# Fitting a minibinder to an Archangiaceae kinase

Hydrophobic side chains gain from being buried, while charged groups and exposed backbone pay a price for leaving water unless they find new partners. This site, on a serine/threonine protein kinase from Archangiaceae (possibly a single domain of it), presents all three: tryptophans and a leucine lie among acidic residues and glycine-containing loops. The 72-residue helical binder has to accommodate that mixture. All structures and outcomes here are computed predictions, with no experimental test behind them.

Target sequence: MVLSVLVSLLVVTAPSGDGWNTYANSRYGYSVAVPAGLQGQGESGNGDGQEFQDSTGKAVLKVWASPVVELDGTPESKTDLAWNRKAAVERWRKQKVRITYQPKGKGWWVLSGEDSQGRVLYLKQLEKEGVVYGFEWSHPKGAKAWQDATARIARDFKLP

Starting binder sequence: QELGIFKDPRELAKKIQELFKEAKANKGSKAAASLRKQAKYYIDQFYRMYKESGNSAYFYIYTHYLERLESI

Predicted complex (target, then binder):
């Protein structure tokens, strides 16, 4: 009786891993690693994705997907990866986010930045088969709890 | 005329483009004013998609179409 209680308490009190979770989006088929301590705020009404926040609201993961749209019936009006990058750069400028790193390659780009409130931001987008997938990760600069989170989120962002 | 709600941004954009084409073809008439009001109703659905998803692409689609509406 005491041993079975101790075994049960050890199983309950021992971490079953590092506390990270996976969000799998059924509409677009992507998945993303969600840092330990973040809670989902509810999937969007159209099923694009979701925002996750820690208990302070200062560590935030947003993830989504959406199709490329021809806005004016021409190929030049497509909301493709390049269009989305231009829109993201303009949004960050208006939010006073200073871009610190902006690599790109075939089918993807990243923006890293720092805002005026001491937060760091990492935004990655990829395009595959007419769909743009993305996540934006932000947290307080220098927060040790989040030191390795960006690399893991980016590594484990899986497209269908 | 019964106004609808679109969940697919591609279909929503097609509807707006159809209304723009029709409004342009009827420029200066009473029908054009009605078509512009219908277009605004659908353009506002992109703003709702933005609010629901947090996807800023929908916000920039919304402002793109608002600007186009003002130019026709």
């Amino acid at each position: 009786m005491v041993l079975s209680v101790l075994v049960s308490l050890l199983v309950v009190t021992a971490p079953s891993g590092d506390g990270w979770n996976t969000y799998a989006n059924s509409r677009y088929g992507y998945s993303v690693a969600v840092p330990a301590g973040l809670q989902g705020q509810g999937e969007s009404g159209n099923g694009d994705g979701q925002e996750f926040q820690d208990s302070t609201g200062k560590a935030v993961l947003k993830v989504w997907a959406s199709p490329v749209v021809e806005l004016d019936g021409t190929p030049e009006s497509k909301t493709d990866l390049a269009w989305n990058r231009k829109a993201a750069v303009e949004r960050w400028r208006k939010q006073k986010v200073r871009i610190t790193y902006q690599p790109k390659g075939k089918g993807w780009w990243v923006l890293s930045g720092e805002d005026s409130q001491g937060r760091v931001l990492y935004l990655k987008q990829l395009e595959k088969e007419g769909v743009v997938y993305g996540f934006e990760w932000s947290h307080p600069k220098g927060a040790k709890a989040w030191q390795d989170a960006t690399a893991r989120i980016a590594r484990d962002f899986k497209l269908p | 005329q019964e106004l609808g709600i679109f969940k697919d941004p591609r279909e929503l954009a097609k509807k707006i483009q159809e209304l723009f084409k029709e409004a342009k073809a009827n420029k200066g008439s009473k029908a054009a004013a009605s078509l512009r009001k219908q277009a605004k109703y659908y353009i506002d659905q992109f703003y709702r998609m933005y609010k629901e998803s947090g996807n800023s692409a929908y916000f920039y689609i919304y402002t793109h179409y608002l600007e186009r509406l003002e130019s026709i």

Each trial makes one mutation in the working design, the best binder so far, and is compared with it.

## Where the helices meet the target's loops

Trial 1. Glu52, in the binder's second helix, only grazes the target's Ser44, Gly45 and Asn46. What does reversing its charge with E52K do?

Result: The mutant is less likely to bind, by the model, and is set aside. Lys52 brushes only Ser44, and the binder's Tyr58 stops packing against the target's Asp48. Such faint contacts do not clearly explain the decline.

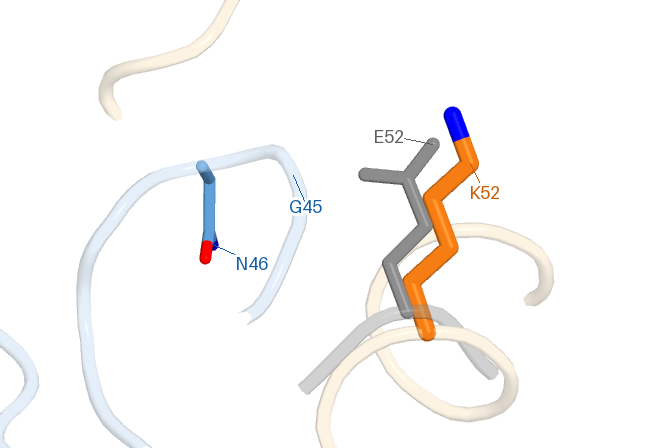
E52K beside the target's Gly45 and Asn46, with the old side chain in gray, the new one in orange and target residues in blue. In every panel, a dashed line is a polar contact in that particular model; some don't hold up in repeat predictions, and the text doesn't count them.

Trial 2. Gln17, in the binder's first helix, hydrogen-bonds to the target backbone at Glu70, Leu71 and Gly73 and rests against Leu71 and Asp72. How does the shorter side chain of Q17T fare?

Result: The model finds binding about as likely as before, so Gln17 stays. Threonine still bonds to the Leu71 backbone and touches Asp72, though Tyr58 again loses its packing on Asp48. Glutamine's full reach appears dispensable.

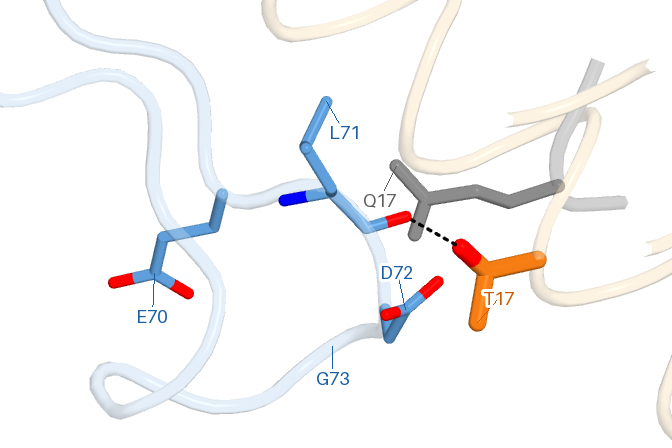
Q17T with the target's Glu70, Leu71, Asp72 and Gly73.

Trial 3. His64, in the binder's third helix, lies against the target's Leu71 and hydrogen-bonds to Asp72. What happens with the larger ring of H64Y?

Result: The predicted chance of binding hardly moves, and histidine is retained. Tyrosine makes the same contacts, suggesting that either polar ring can serve. The binder's Arg68 loses its salt bridge to Asp72 without evident cost.

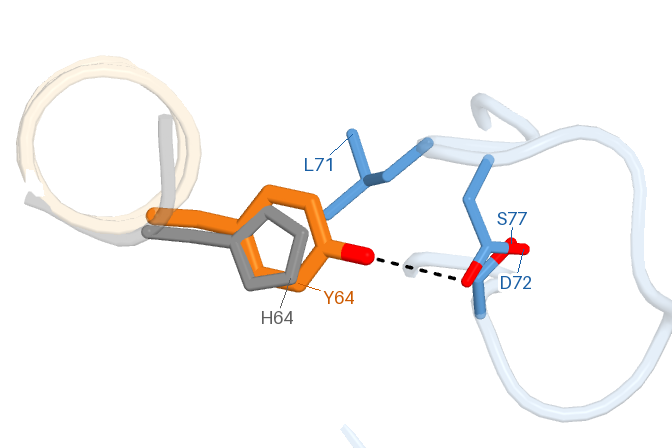
H64Y with the target's Leu71, Asp72 and Ser77.

Trial 4. The binder's neighboring Tyr65 packs against the target's Leu71 and hydrogen-bonds to its backbone. What follows when Y65Q replaces the ring with an amide?

Result: By the model, this design is far less likely to bind, and it is discarded. Gln65 keeps the hydrogen bond but loses the packing. The binder's Gln17 also loses its hold on Glu70 and Leu71, and its Arg10 comes near the target's like-charged Arg27. New contacts from the binder's Arg68 to Leu71 and Asp72 do not compensate. The ring probably both covers the leucine and steadies the surrounding interface.

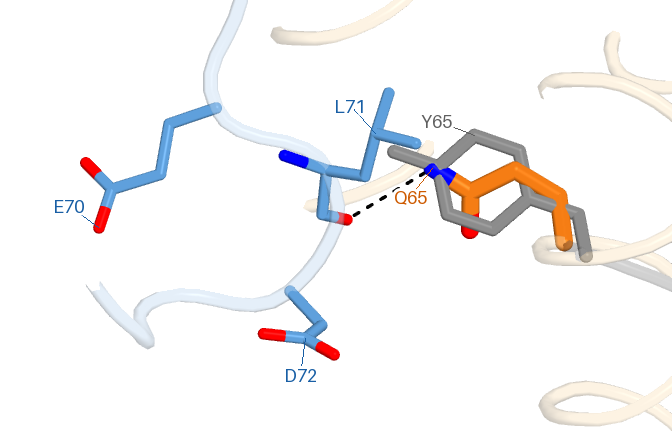
Y65Q with the target's Glu70, Leu71 and Asp72.

## The binder's loop and the target's tryptophans

Trial 5. Gly54, in the loop before the binder's third helix, has no lasting contact with the target. What comes of giving it a side chain with G54T?

Result: The mutant is more likely to bind, by the model, and becomes the working design. Thr54 packs against the target's Gly49, Lys62 and Trp64 and hydrogen-bonds to the Gln50 backbone, while its own backbone bonds to Asp48. The binder's Glu52 now pairs backbone to backbone with Gly45 and Asn46. Its Tyr58 lets go of Asp48, and its Ser56 stops packing on the target's Arg91. Threonine offers both a methyl and a hydroxyl, which plausibly suits this mixed surface, and it may also stiffen the loop.

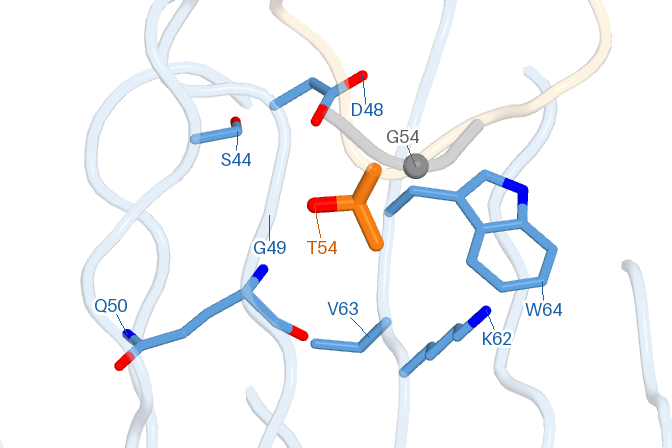
G54T with the target's Ser44, Asp48, Gly49, Gln50, Lys62, Val63 and Trp64.

Trial 6. Ser56, at the start of the binder's third helix, hydrogen-bonds to the target's Arg91. What is the effect of S56P?

Result: Binding is predicted to be about equally likely, and serine remains. Proline trades the hydrogen bond for packing on Trp64 and Arg91, while the binder's Ser53 and Asn55 gain bonds to Asp48 and Trp64, respectively. Proline is often comfortable at the start of a helix, and the exchanges seem to balance.

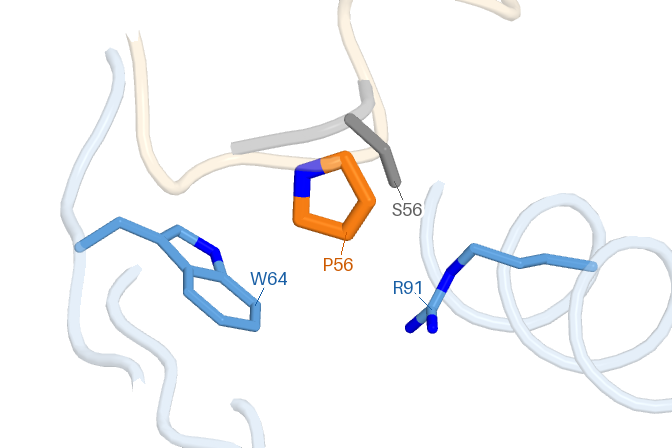
S56P with the target's Trp64 and Arg91.

Trial 7. Ile61, in the binder's third helix, nestles among the target's Leu71, Thr79 and Trp83. How does the design respond to I61A?

Result: The modelled likelihood of binding falls sharply, so isoleucine stays. Alanine reaches only Leu71. The binder's Tyr58 gains contact with the target's Ser66, but the bonds from Glu52 to Asn46 and from the Thr54 backbone to Asp48 disappear. The smaller side chain likely leaves a hydrophobic gap and unsettles the loop.

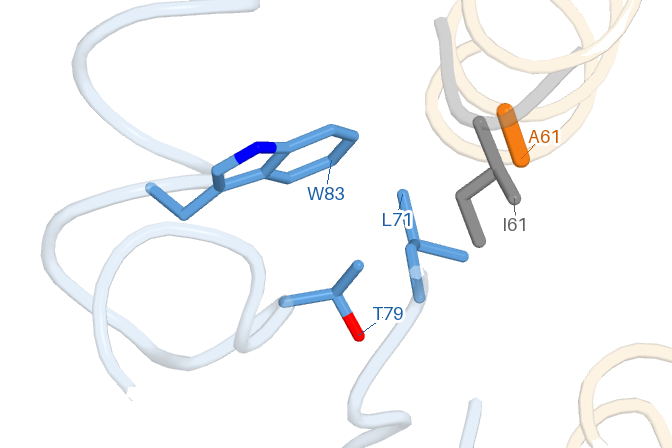
I61A with the target's Leu71, Thr79 and Trp83.

Trial 8. Next door, the binder's Tyr60 lies against the target's helix at Trp83 and Ala87. What does Y60I do?

Result: The model sees little difference in the chance of binding, and the working design is unchanged. Ile60 touches Trp83 but not Ala87, and the binder's Glu52 adds packing on Gly45. An aliphatic contact with the tryptophan seems sufficient.

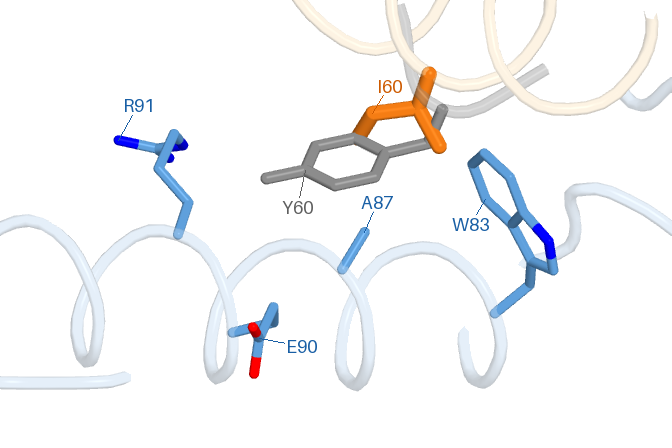
Y60I with the target's Trp83, Ala87, Glu90 and Arg91.

## Charges and rings along the second and third helices

Trial 9. The binder's Glu52 now bonds through its backbone to the target's Gly45 and Asn46. What happens when E52Q removes its charge?

Result: The mutant is no more or less likely to bind, by the model, and is not adopted. The backbone bonds survive, as they need no particular side chain. Negative charge appears unnecessary here, so its loss alone may not explain E52K, although that trial preceded G54T.

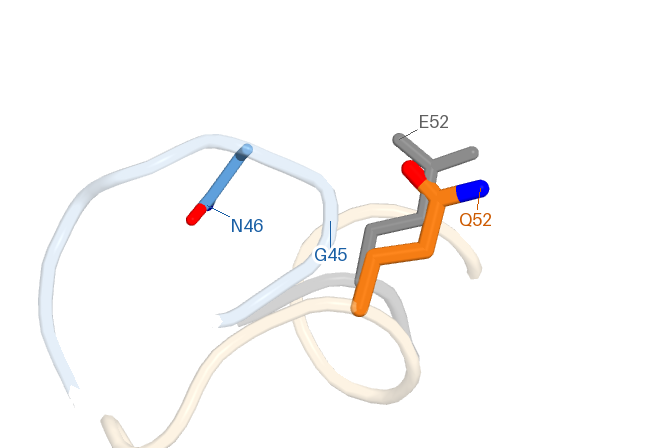
E52Q with the target's Gly45 and Asn46.

Trial 10. Arg68, late in the binder's third helix, forms a salt bridge with the target's Asp72. How does the short, neutral side chain of R68N compare?

Result: Predicted binding is essentially unchanged, and arginine stays. Asn68 hydrogen-bonds to Asp72 instead. Water may compete with the salt bridge enough that a neutral partner does as well.

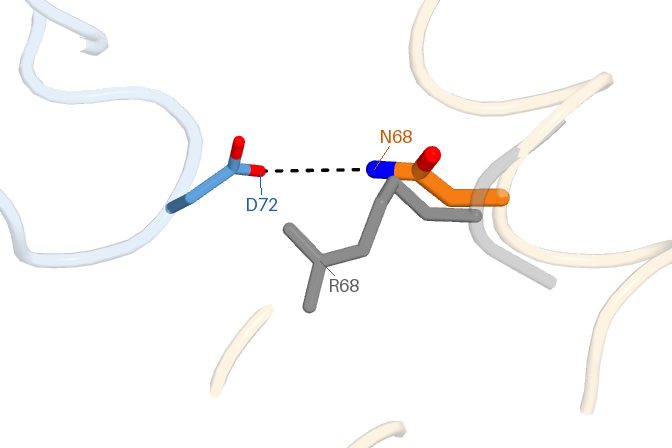
R68N with the target's Asp72.

Trial 11. The binder's Tyr60 still rests on the target's Trp83 and Ala87. What about leucine there, in Y60L?

Result: The two designs are about equally likely to bind, by the model, so tyrosine is kept. Leu60 reaches both target residues. The binder's Glu52 gains packing on Gly45, and its Ser56 loses the bond to Arg91. As with isoleucine, hydrophobic bulk seems able to replace the ring.

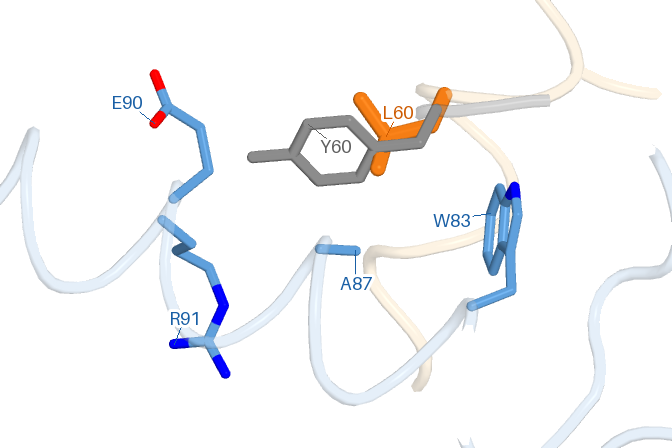
Y60L with the target's Trp83, Ala87, Glu90 and Arg91.

Trial 12. Tyr58, in the binder's third helix, now only skims the target's Asn46, Asp48, Ser66 and Pro67. What does Y58L change?

Result: The computed prospect of binding stays about level, and the mutation is not kept. Leu58 makes no persistent target contact, while the binder's Ser53 gains a bond to Asp48. The ring apparently contributes little in this arrangement.

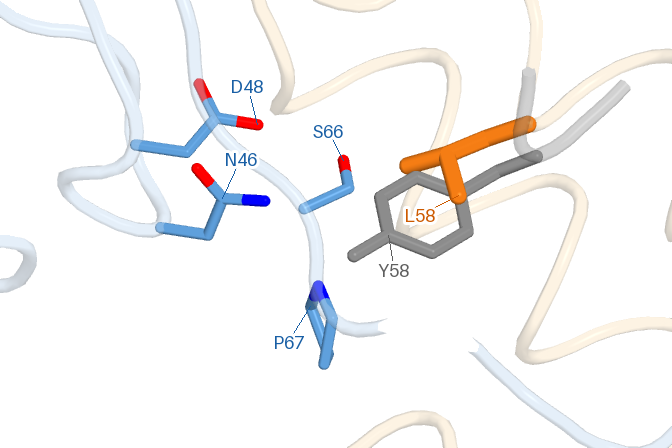
Y58L with the target's Asn46, Asp48, Ser66 and Pro67.

Trial 13. The binder's His64 still packs on the target's Leu71 and bonds to Asp72. How does H64Y fare with Thr54 present?

Result: Again the model rates binding about as likely, and histidine remains. Tyr64 keeps the earlier contacts, adds packing on Asp72 and the target's Ser77, and hydrogen-bonds to Ser77. Extra contacts need not improve a prediction, perhaps because these polar groups are already well served by water.

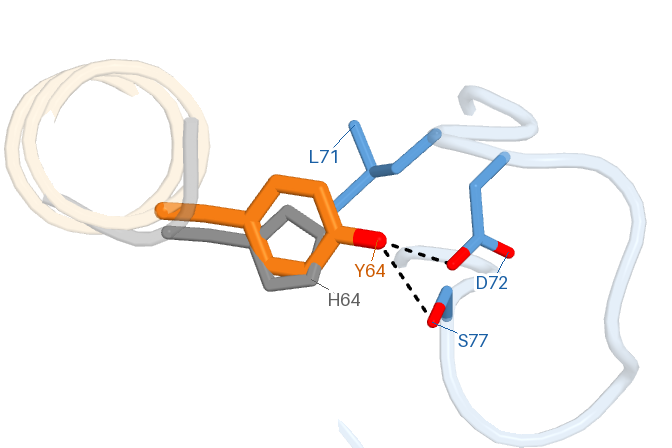
H64Y with the target's Leu71, Asp72 and Ser77.

## Along the target's strand from Trp64 to Val69

Trial 14. Asn55, in the binder's loop, packs against the target's Trp64 and hydrogen-bonds to Ser66. What does the negative charge of N55D do?

Result: By the model, binding becomes more likely, and Asp55 joins Thr54 in the working design. Its direct contacts match asparagine's, while the binder's Ser53 gains a bond to Asp48 and its Tyr58 packs on Ser66. Aspartate may accept the serine's hydrogen bond more strongly or cap the binder's third helix, but the contacts alone do not settle the cause.

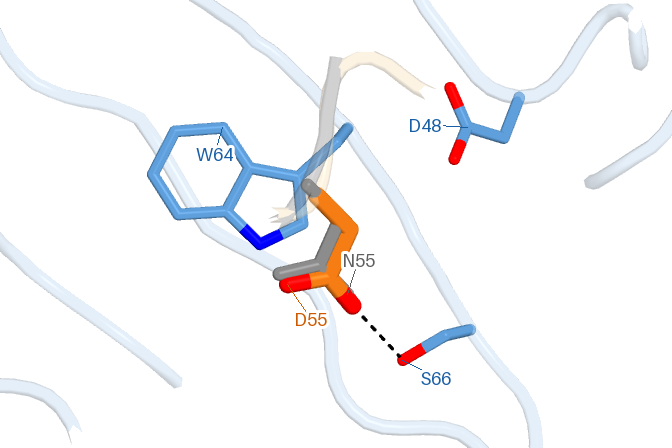
N55D with the target's Asp48, Trp64 and Ser66.

Trial 15. Pro9, in the binder's first helix, sits against the target's Pro67 and Val69. What is the effect of the bigger hydrophobic group in P9F?

Result: This version is less likely to bind, by the model, so proline stays. Phe9 touches the same residues and the binder's Thr54 packs on Lys62, but its Arg10 loses Pro67 and its Ser53 loses the bond to Asp48. The added bulk may shift the helix, or proline's rigidity may help shape its start.

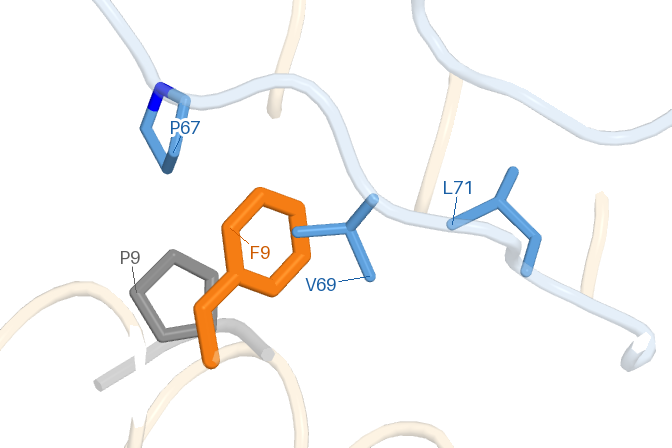
P9F with the target's Pro67, Val69 and Leu71.

Trial 16. The binder's Arg10 also leans on the target's Pro67 and Val69. What happens with R10Q?

Result: The predicted likelihood of binding is much the same, and arginine is retained. Gln10 keeps Val69 and exchanges the Pro67 contact for a hydrogen bond to the target's Val68 backbone. The binder's Asp55 backbone gains a bond to Asp48 as Ser53 loses its own. Positive charge seems optional here.

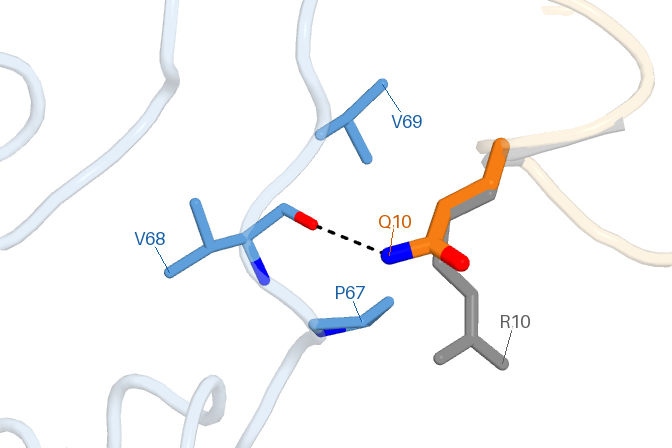
R10Q with the target's Pro67, Val68 and Val69.

## The whole interface

The best design carries G54T and N55D. It is more likely to bind than the starting design, by the model, and its interface is predicted with confidence.

Final binder sequence: QELGIFKDPRELAKKIQELFKEAKANKGSKAAASLRKQAKYYIDQFYRMYKESTDSAYFYIYTHYLERLESI

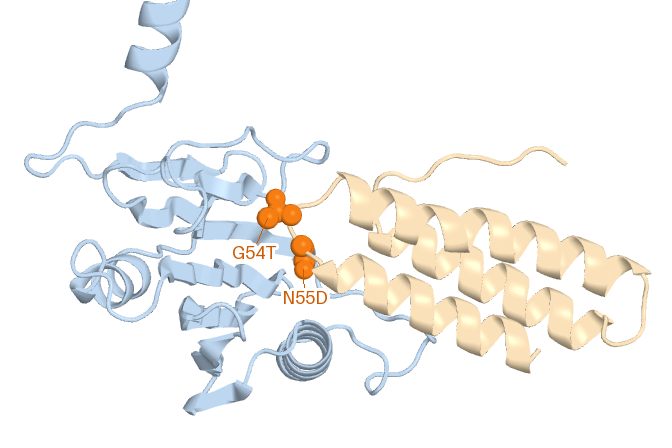
The final complex, with the target in pale blue, the binder in pale orange and the side chains that differ from the start as orange spheres.

## What this target wants from a binder

The predictions favor substantial hydrophobic side chains around the target's Leu71. The binder's Ile61 fills the space among Leu71, Thr79 and Trp83, and its Tyr65 covers Leu71 while bonding to the backbone. In the binder's loop they favor threonine at 54, meeting the target's Asp48 to Gln50 and Trp64, and aspartate at 55, meeting Trp64 and Ser66. Compact Pro9 suits the target's Pro67 and Val69.

Other binder positions appear more permissive, at least when changed singly. Position 60 accepts tyrosine, leucine or isoleucine against Trp83. Positions 17, 64 and 68 accept alternative hydrogen-bonding side chains facing the target's Glu70 to Gly73 loop, and 10, 52, 56 and 58 each tolerate a substitution.

The predictions weigh most heavily against shrinking Ile61 to alanine or replacing the Tyr65 ring with glutamine, and they also disfavor phenylalanine at 9 and lysine at 52.